# Side-chain changes in a nanobody against ThiS

The target was the sulfur carrier protein ThiS from a Brevibacterium species.

Target sequence: MTRSASTPRAAHSPSIVLNGERRELTTSSALDLVAEVTGRQLHSDGTPADGGRLGIAVAVDGEVIRRGMWSDFTLSDGHTVDIVTAVQGG

Starting nanobody, numbered sequentially rather than by an antibody scheme: QVQLVQSGGGLVQAGGSLRLSCAASVRIDDDDDMGWYRQAPGKQRELVADIEYLDITYYADSGKGRFTISRDNAKNTVYLQMNRLKPEDTAVYYCHALLLGGGIIEAWGQGTQVTVSS

Folding the sequences together gives this model.
């Protein structure tokens, strides 16, 4: 009976593959993941709150997620996420 | 594959102006990020100006107030207007794009020399 097995199992935490590396899924949207990975505060339309450059593109399972759609894209266990950051010059 | 073709560089006296152009071989739209970088001799390549989603612009401090980035999506072209040029602006300028129309594609222009003489 699974009720008596209250010990956490390692496999029940949701995870994604981010840029080729597995990690715990701690956010629900692509927008929130970008904010977490970059340390940036973002408006719901994907624009940076500080007015600075963003320079980021996102694909999930090989499909580009447009910046205006990041807040509406729900991440799930097993997603493969690619976050591409523009070169900073050097 | 994407090609970015630059034009508009050259030699100019300090205080003068130049307009750099960069035409893409593919369609550019509001989701794409376009920008200009520069590299002076002995220095790291640095961002100069960027235009992103919703035509939001960013300028490095070195050119803020003097440089203006814009784009014309009907011509698949991004521009850098550089005014009140200083000898310190002497560099090779590179167009850069992060394009989303056919996957995520990062592309660079060939570079154009800008030389500002005193």
């Amino acid at each position: 009976m699974t009720r008596s097995a209250s010990t956490p199992r390692a496999a029940h935490s949701p995870s994604i593959v981010l840029n080729g590396e597995r990690r715990e899924l701690t956010t629900s949207s692509a927008l929130d993941l970008v904010a977490e990975v970059t340390g940036r505060q973002l408006h719901s339309d994907g624009t940076p709150a500080d007015g600075g450059r963003l320079g980021i593109a996102v694909a999930v399972d090989g499909e580009v997620i447009r910046r205006g759609m990041w807040s509406d894209f729900t991440l799930s266990d097993g997603h493969t996420v690619d976050i591409v950051t523009a070169v900073q010059g050097g | 594959q994407v090609q970015l073709v630059q034009s508009g560089g050259g030699l100019v006296q300090a205080g003068g102006s130049l307009r750099l152009s960069c035409a893409a071989s593919v369609r550019i739209d509001d989701d794409d990020d376009m920008g200009w970088y520069r590299q002076a001799p002995g220095k790291q390549r640095e961002l100069v100006a960027d235009i992103e989603y919703l035509d939001i612009t960013y300028y490095a401090d070195s050119g803020k107030g003097r440089f203006t980035i814009s784009r014309d999506n009907a011509k698949n072209t991004v521009y850098l207007q550089m005014n009140r040029l200083k000898p310190e602006d002497t560099a090779v300028y590179y167009c850069h794009a992060l394009l989303l129309g056919g996957g995520i594609i990062e592309a660079w222009g060939q570079g154009t020399q800008v030389t500002v003489s005193s």

All structures and effects on binding were computed predictions, not measurements.

## CDR3 and the target's strands

The first trial changed binder Leu100 to Phe and Gly103 to Ser, and predicted affinity was far lower than for the starting design, which remained the parent. Leu100 had rested against target Val64, which Gly103 only grazed. The variant could not be placed reliably, so crowding by the larger ring was only a possibility.

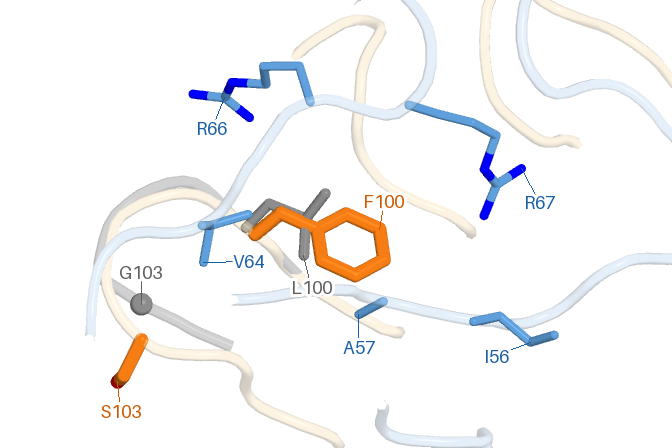
Leu100 to Phe and Gly103 to Ser near target Val64 and Arg66, with old side chains gray, new ones orange and target residues blue. Only one of the repeated predictions is pictured each time, with dashes for its possible hydrogen bonds; a bond that most other predictions lack is treated as absent in the text.

Changing Leu98 to Gln and Gly101 to Ala was expected to hurt. Leu98 had lain against target Ile56 and Ala57, while Gly101 brushed target Arg66. No dependable complex emerged, but a polar amide probably suited that nonpolar patch poorly.

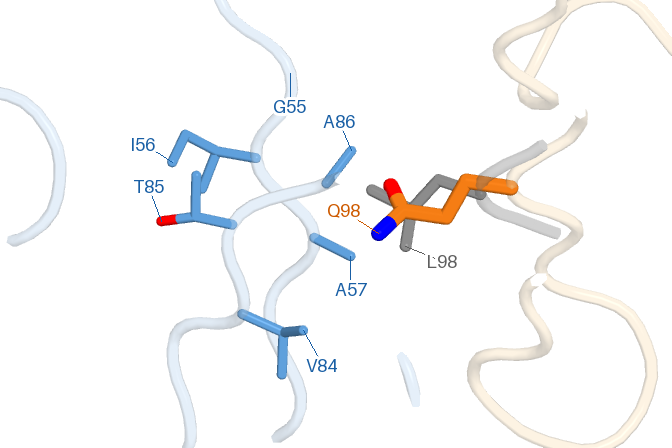
Leu98 to Gln beside target Ile56 and Ala57.

## Acidic side chains and the target's arginines

With Asp50 changed to Trp and Glu106 to Arg, the design ranked far lower. Asp50 had formed a salt bridge with target Arg53, and Glu106 a hydrogen bond to the backbone of target Val87. The new pose was uncertain, although both edits removed carboxylates that the parent had used.

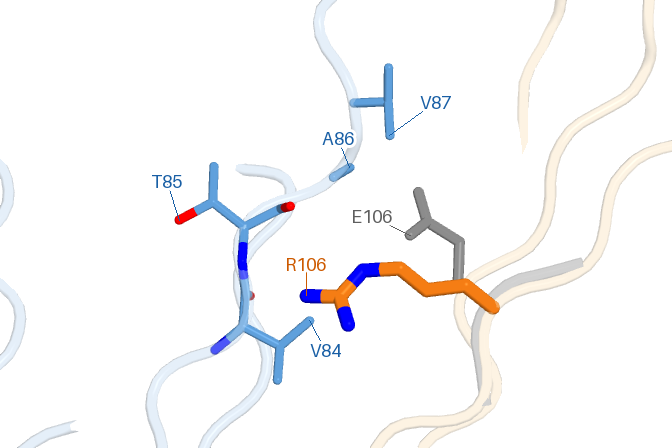
Glu106 to Arg near target Val84 and Val87, with the variant overlaid on the parent's pose.

The next trial paired Glu52 to Asp with Leu98 to Met and gave much lower predicted affinity. Glu52 had hydrogen-bonded to the target backbone at Leu54 and Gly55 and paired with target Arg67. Aspartate keeps the charge but may have been too short to reach these partners. No reliable pose was found, and methionine's effect on the packing at position 98 could not be separated out.

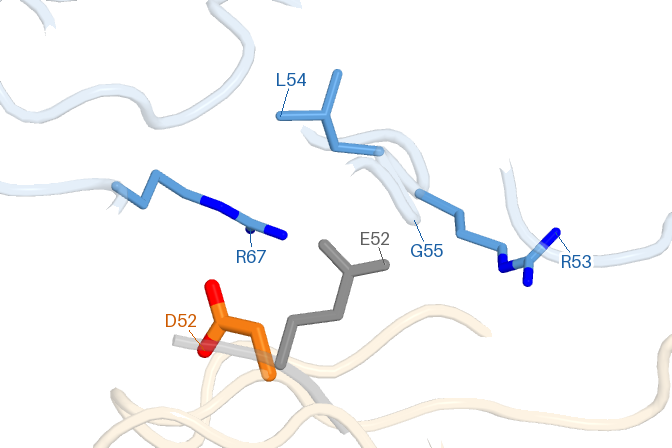
Glu52 to Asp near target Leu54, Gly55 and Arg67, superimposed on the parent's pose.

Asp32 to Gln with Glu52 to Leu also ranked far below the parent. Asp32 had hardly touched target Arg66, so the likelier cause was leucine's inability to make the polar bonds of Glu52, though the variant had no trustworthy pose to confirm this.

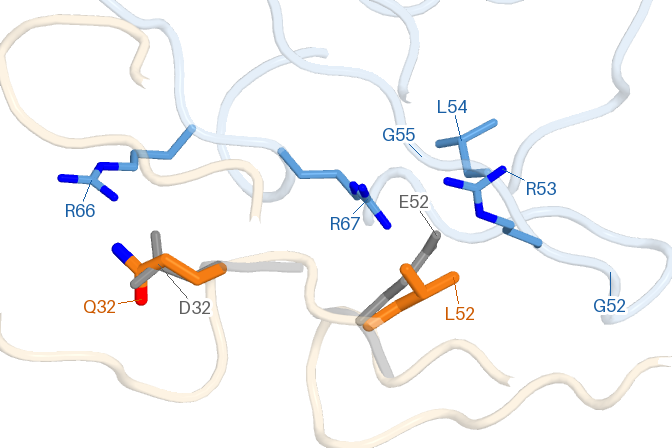
Glu52 to Leu and Asp32 to Gln near target Leu54, Arg66 and Arg67, overlaid on the parent's pose.

## The CDR3 edge near target Val64

Leu100 to Val with Gly103 to Arg was expected to help, and this design became the parent. Valine kept the contact with target Val64, arginine only grazed that residue, and binder Tyr58 lost its contact with target Gly52. These contacts did not explain the gain. The comparison with phenylalanine suggested that a compact side chain suited position 100, but position 103 had changed in both trials.

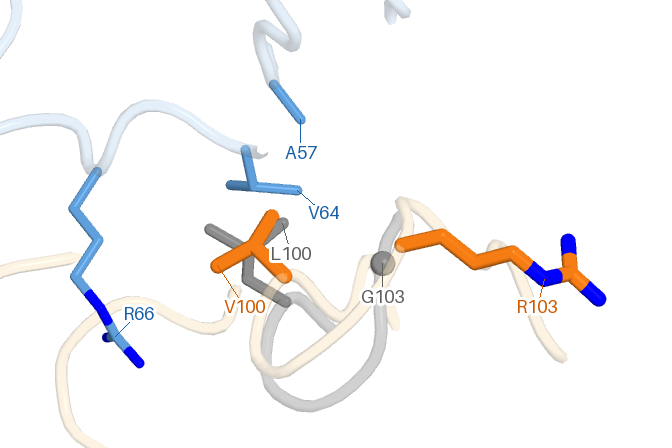
Leu100 to Val and Gly103 to Arg around target Val64.

## Around the target's Arg53 loop

After Asp33 was changed to Tyr and Glu106 to Val, predicted affinity was far higher, and both edits were carried forward. Position 33 gave up a salt bridge with target Arg67, but the tyrosine hydrogen-bonded to target Arg53 and lay against target Gly55 and Ala86, small residues that leave room for a ring. Val106 lost the glutamate's contacts with target Val87 and only skimmed target Val84. Elsewhere, binder Tyr53 and His96 gained hydrogen bonds to the target backbone at Asp45 and Val87 respectively, and Leu98 reached target Val84, while Tyr37 lost its bond to target Arg53. The benefit may therefore have come from a better fit across the interface.

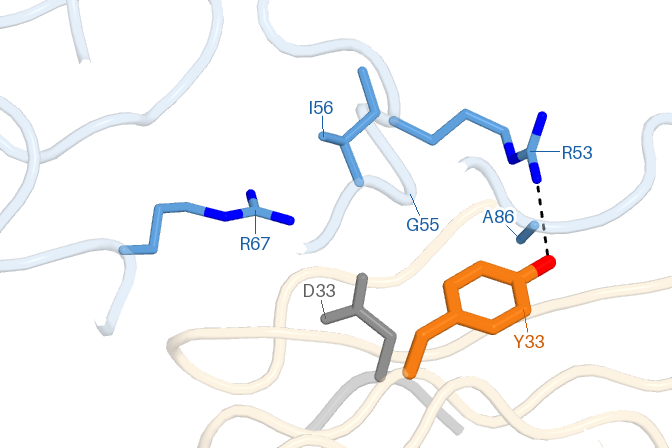
Asp33 to Tyr among target Arg53, Gly55, Arg67 and Ala86.

Tyr33 to Ser with Tyr58 to Phe ranked far lower than this new parent. Serine made no lasting contact, whereas Phe58 still leaned on target Arg53. Binder Tyr37 regained its bond to that arginine, but Tyr37, Tyr53 and His96 each lost a hydrogen bond to the target backbone. The ring at position 33 thus appeared to support contacts beyond its own.

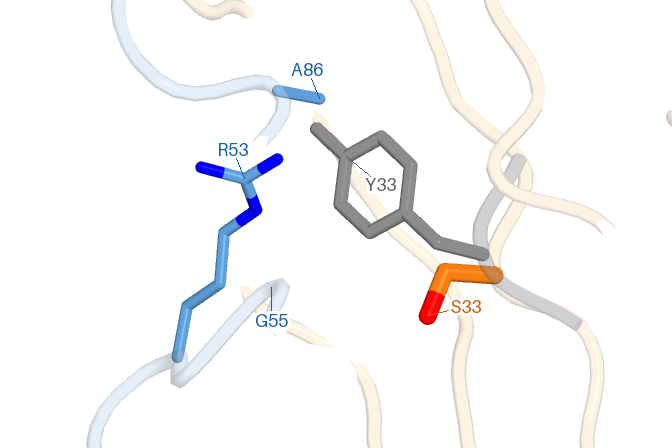
Tyr33 to Ser beside target Arg53, Gly55 and Ala86.

Changing Asp29 to Tyr and Glu52 to Leu was expected to hurt greatly. Position 29 lost a salt bridge with target Arg66. Leu52 touched target Leu54 and Arg67 but offered neither the glutamate's hydrogen bonds nor its charge. Binder Asp50 also traded its salt bridge with target Arg53 for contacts with target Leu54. Each of these arginines lost an acidic partner, and the new packing apparently did not compensate.

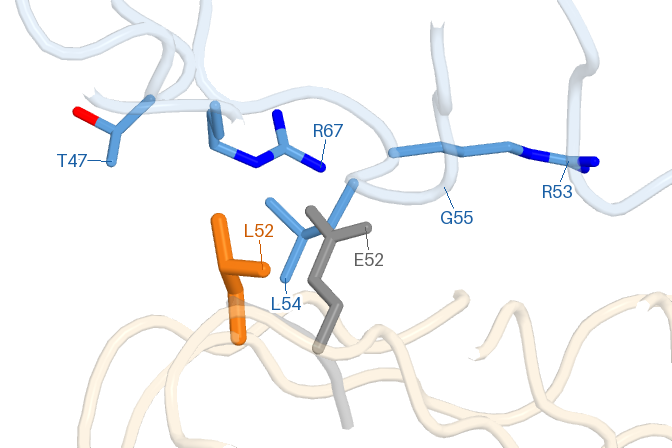
Glu52 to Leu near target Leu54, Gly55 and Arg67.

A design carrying Asp50 to Trp and Gly101 to Tyr had far lower predicted affinity. The edits removed the acid paired with target Arg53 and added a ring where glycine had grazed target Arg66. No credible pose resulted. Both trials with Trp50 had now fared badly, which suggested a need for the small acid, although neither isolated it.

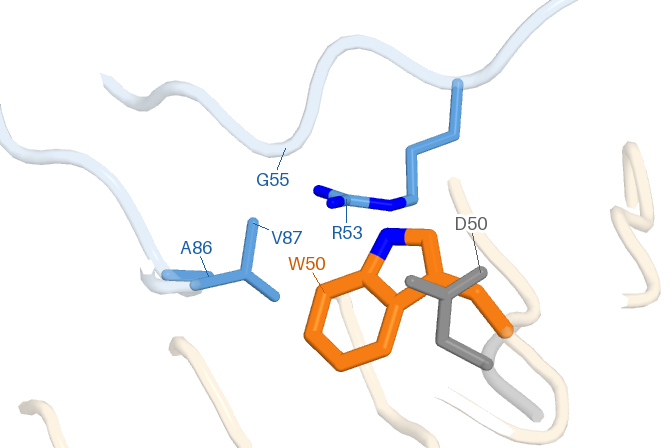
Asp50 to Trp near target Arg53 and Val87.

Asp31 to Glu combined with His96 to Tyr ranked lower. Glu31 preserved the salt bridge with target Arg66, although binder Asp29 lost its own. Tyr96 bonded to target Arg53 and stayed against target Ala86, but gave up the histidine's packing and backbone hydrogen bond at target Val87. Binder Tyr37 likewise switched its bond from Val87 to Arg53, and Tyr33 gained hydrogen bonds while leaving Ala86. The new bonds seemed a poor exchange for the hold on the target's Val87 backbone.

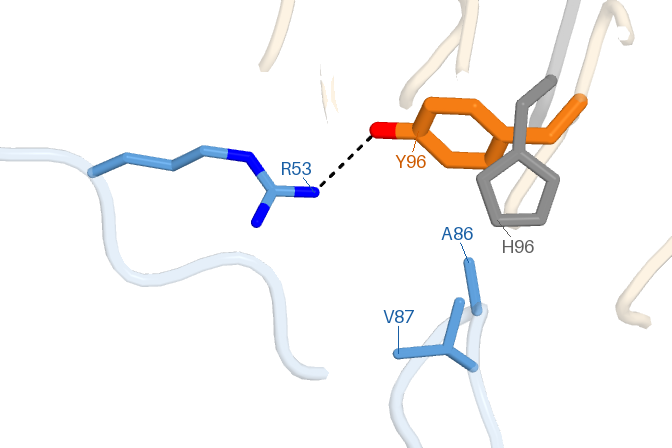
His96 to Tyr beside target Arg53, Ala86 and Val87.

When Asp29 was changed to Asn and Tyr33 to Trp, predicted affinity was much lower. Asparagine removed a charge facing target Arg66, and tryptophan replaced the hydroxyl-bearing ring that had bonded to target Arg53. The larger indole may not have fitted over target Gly55 and Ala86, but the complex was too uncertain to tell.

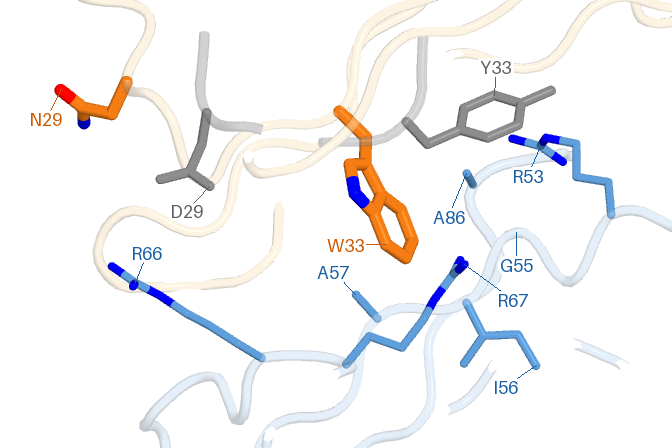
Tyr33 to Trp and Asp29 to Asn near target Arg53, Gly55, Arg66 and Ala86.

## The CDR2 rim and the CDR3 hydrophobic patch

Changing binder Tyr53 to Thr and binder Ile56 to His was expected to hurt substantially. Tyr53 had hydrogen-bonded to the target backbone at Asp45 and Gly68 and rested on target Thr47 and Arg67, whereas threonine held no stable contact. His56 left target Thr47 and only brushed target Gly51 and Gly52, and binder Tyr33 lost contact with target Gly55. Threonine was probably too short to span this rim.

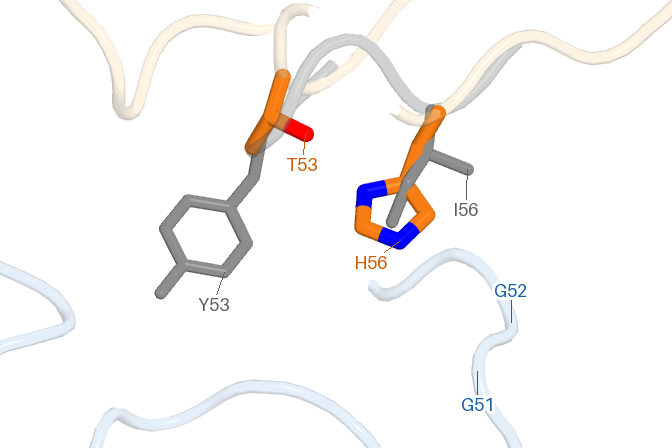
Tyr53 to Thr and Ile56 to His near target Gly51 and Gly52, with the parent overlaid on the new pose.

Leu98 to Tyr with Gly101 to Glu ranked far lower. In the parent, Leu98 nestled among target Ile56, Ala57, Val84 and Ala86, where tyrosine may have been too bulky. Any attraction between Glu101 and target Arg66 could not be judged, because the variant had no reliable placement.

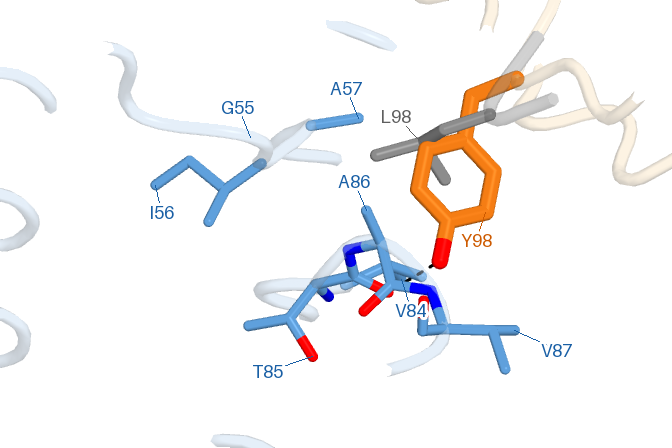
Leu98 to Tyr among target Ile56, Ala57, Val84 and Ala86.

For Glu52 to Leu with His96 to Val, predicted affinity was far below the parent's. Leu52 again offered only packing against target Leu54 and Arg67, while Val96 touched target Ala86 but lost target Val87. Binder Tyr37 lost its bond to the Val87 backbone, and the salt bridges of binder Asp29 and Asp50 disappeared. Nonpolar side chains seemed ill suited to positions facing backbone groups that need hydrogen-bond partners.

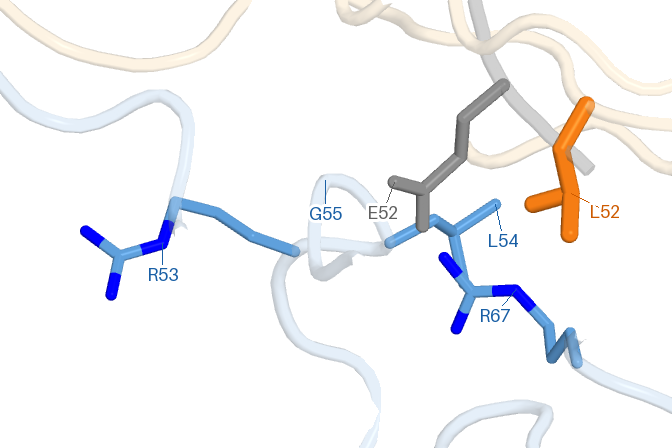
Glu52 to Leu beside target Arg53, Leu54, Gly55 and Arg67.

Tyr53 to Phe with Ile104 to Val was expected to hurt. Phenylalanine stayed against target Thr47 and Arg67 but, lacking the hydroxyl, lost the bonds to the target backbone. Valine kept target Ala57 and Val84 yet no longer reached target Val58 and Ala59. Either small deletion could have accounted for the decline.

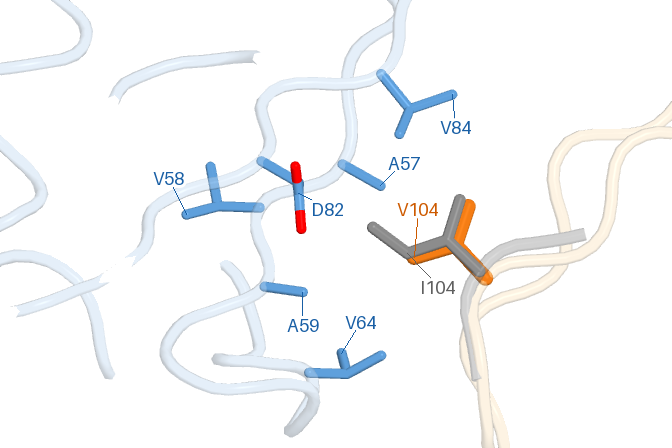
Ile104 to Val against target Ala57, Val58, Ala59 and Val84.

## The whole interface

The best design carried Asp33 to Tyr, Leu100 to Val, Gly103 to Arg and Glu106 to Val. It ranked far higher than the start, and its interface was predicted with moderate confidence.

Final sequence: QVQLVQSGGGLVQAGGSLRLSCAASVRIDDDDYMGWYRQAPGKQRELVADIEYLDITYYADSGKGRFTISRDNAKNTVYLQMNRLKPEDTAVYYCHALLVGGRIIVAWGQGTQVTVSS

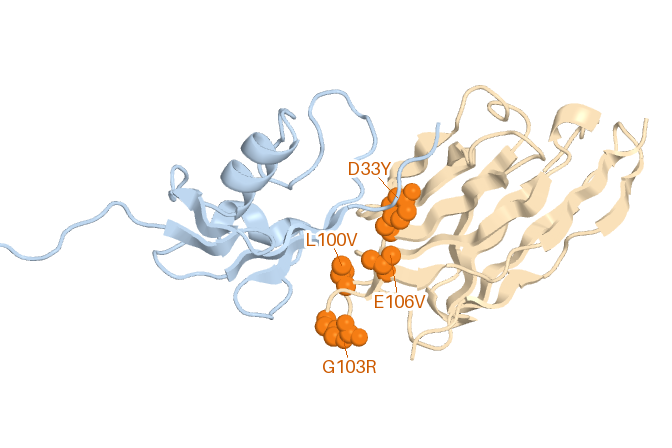
The final complex, with the target pale blue, the binder pale orange and the side chains that differ from the start as orange spheres.

Because edits came in pairs, the preferences at single positions remained inferences. The predictions favored acidic binder residues opposite the target's arginines: Asp29 and Asp31 at Arg66, Asp50 at Arg53, and Glu52 at Arg67, where glutamate also reached the target backbone. They favored tyrosine at binder positions 33 and 53, combining ring packing with hydrogen bonding, and binder Tyr37 and His96 as partners for the backbone of target Val87.

Against the target's nonpolar strands, the predictions favored aliphatic Leu98 and Ile104, with Val100, Arg103 and Val106 accepted at the margins. They disfavored designs that removed the paired acids at positions 29, 50 or 52, shortened the side chains at 33, 52, 53 or 104, replaced Leu98 or His96, or introduced larger aromatics such as Trp33, Trp50 or Phe100.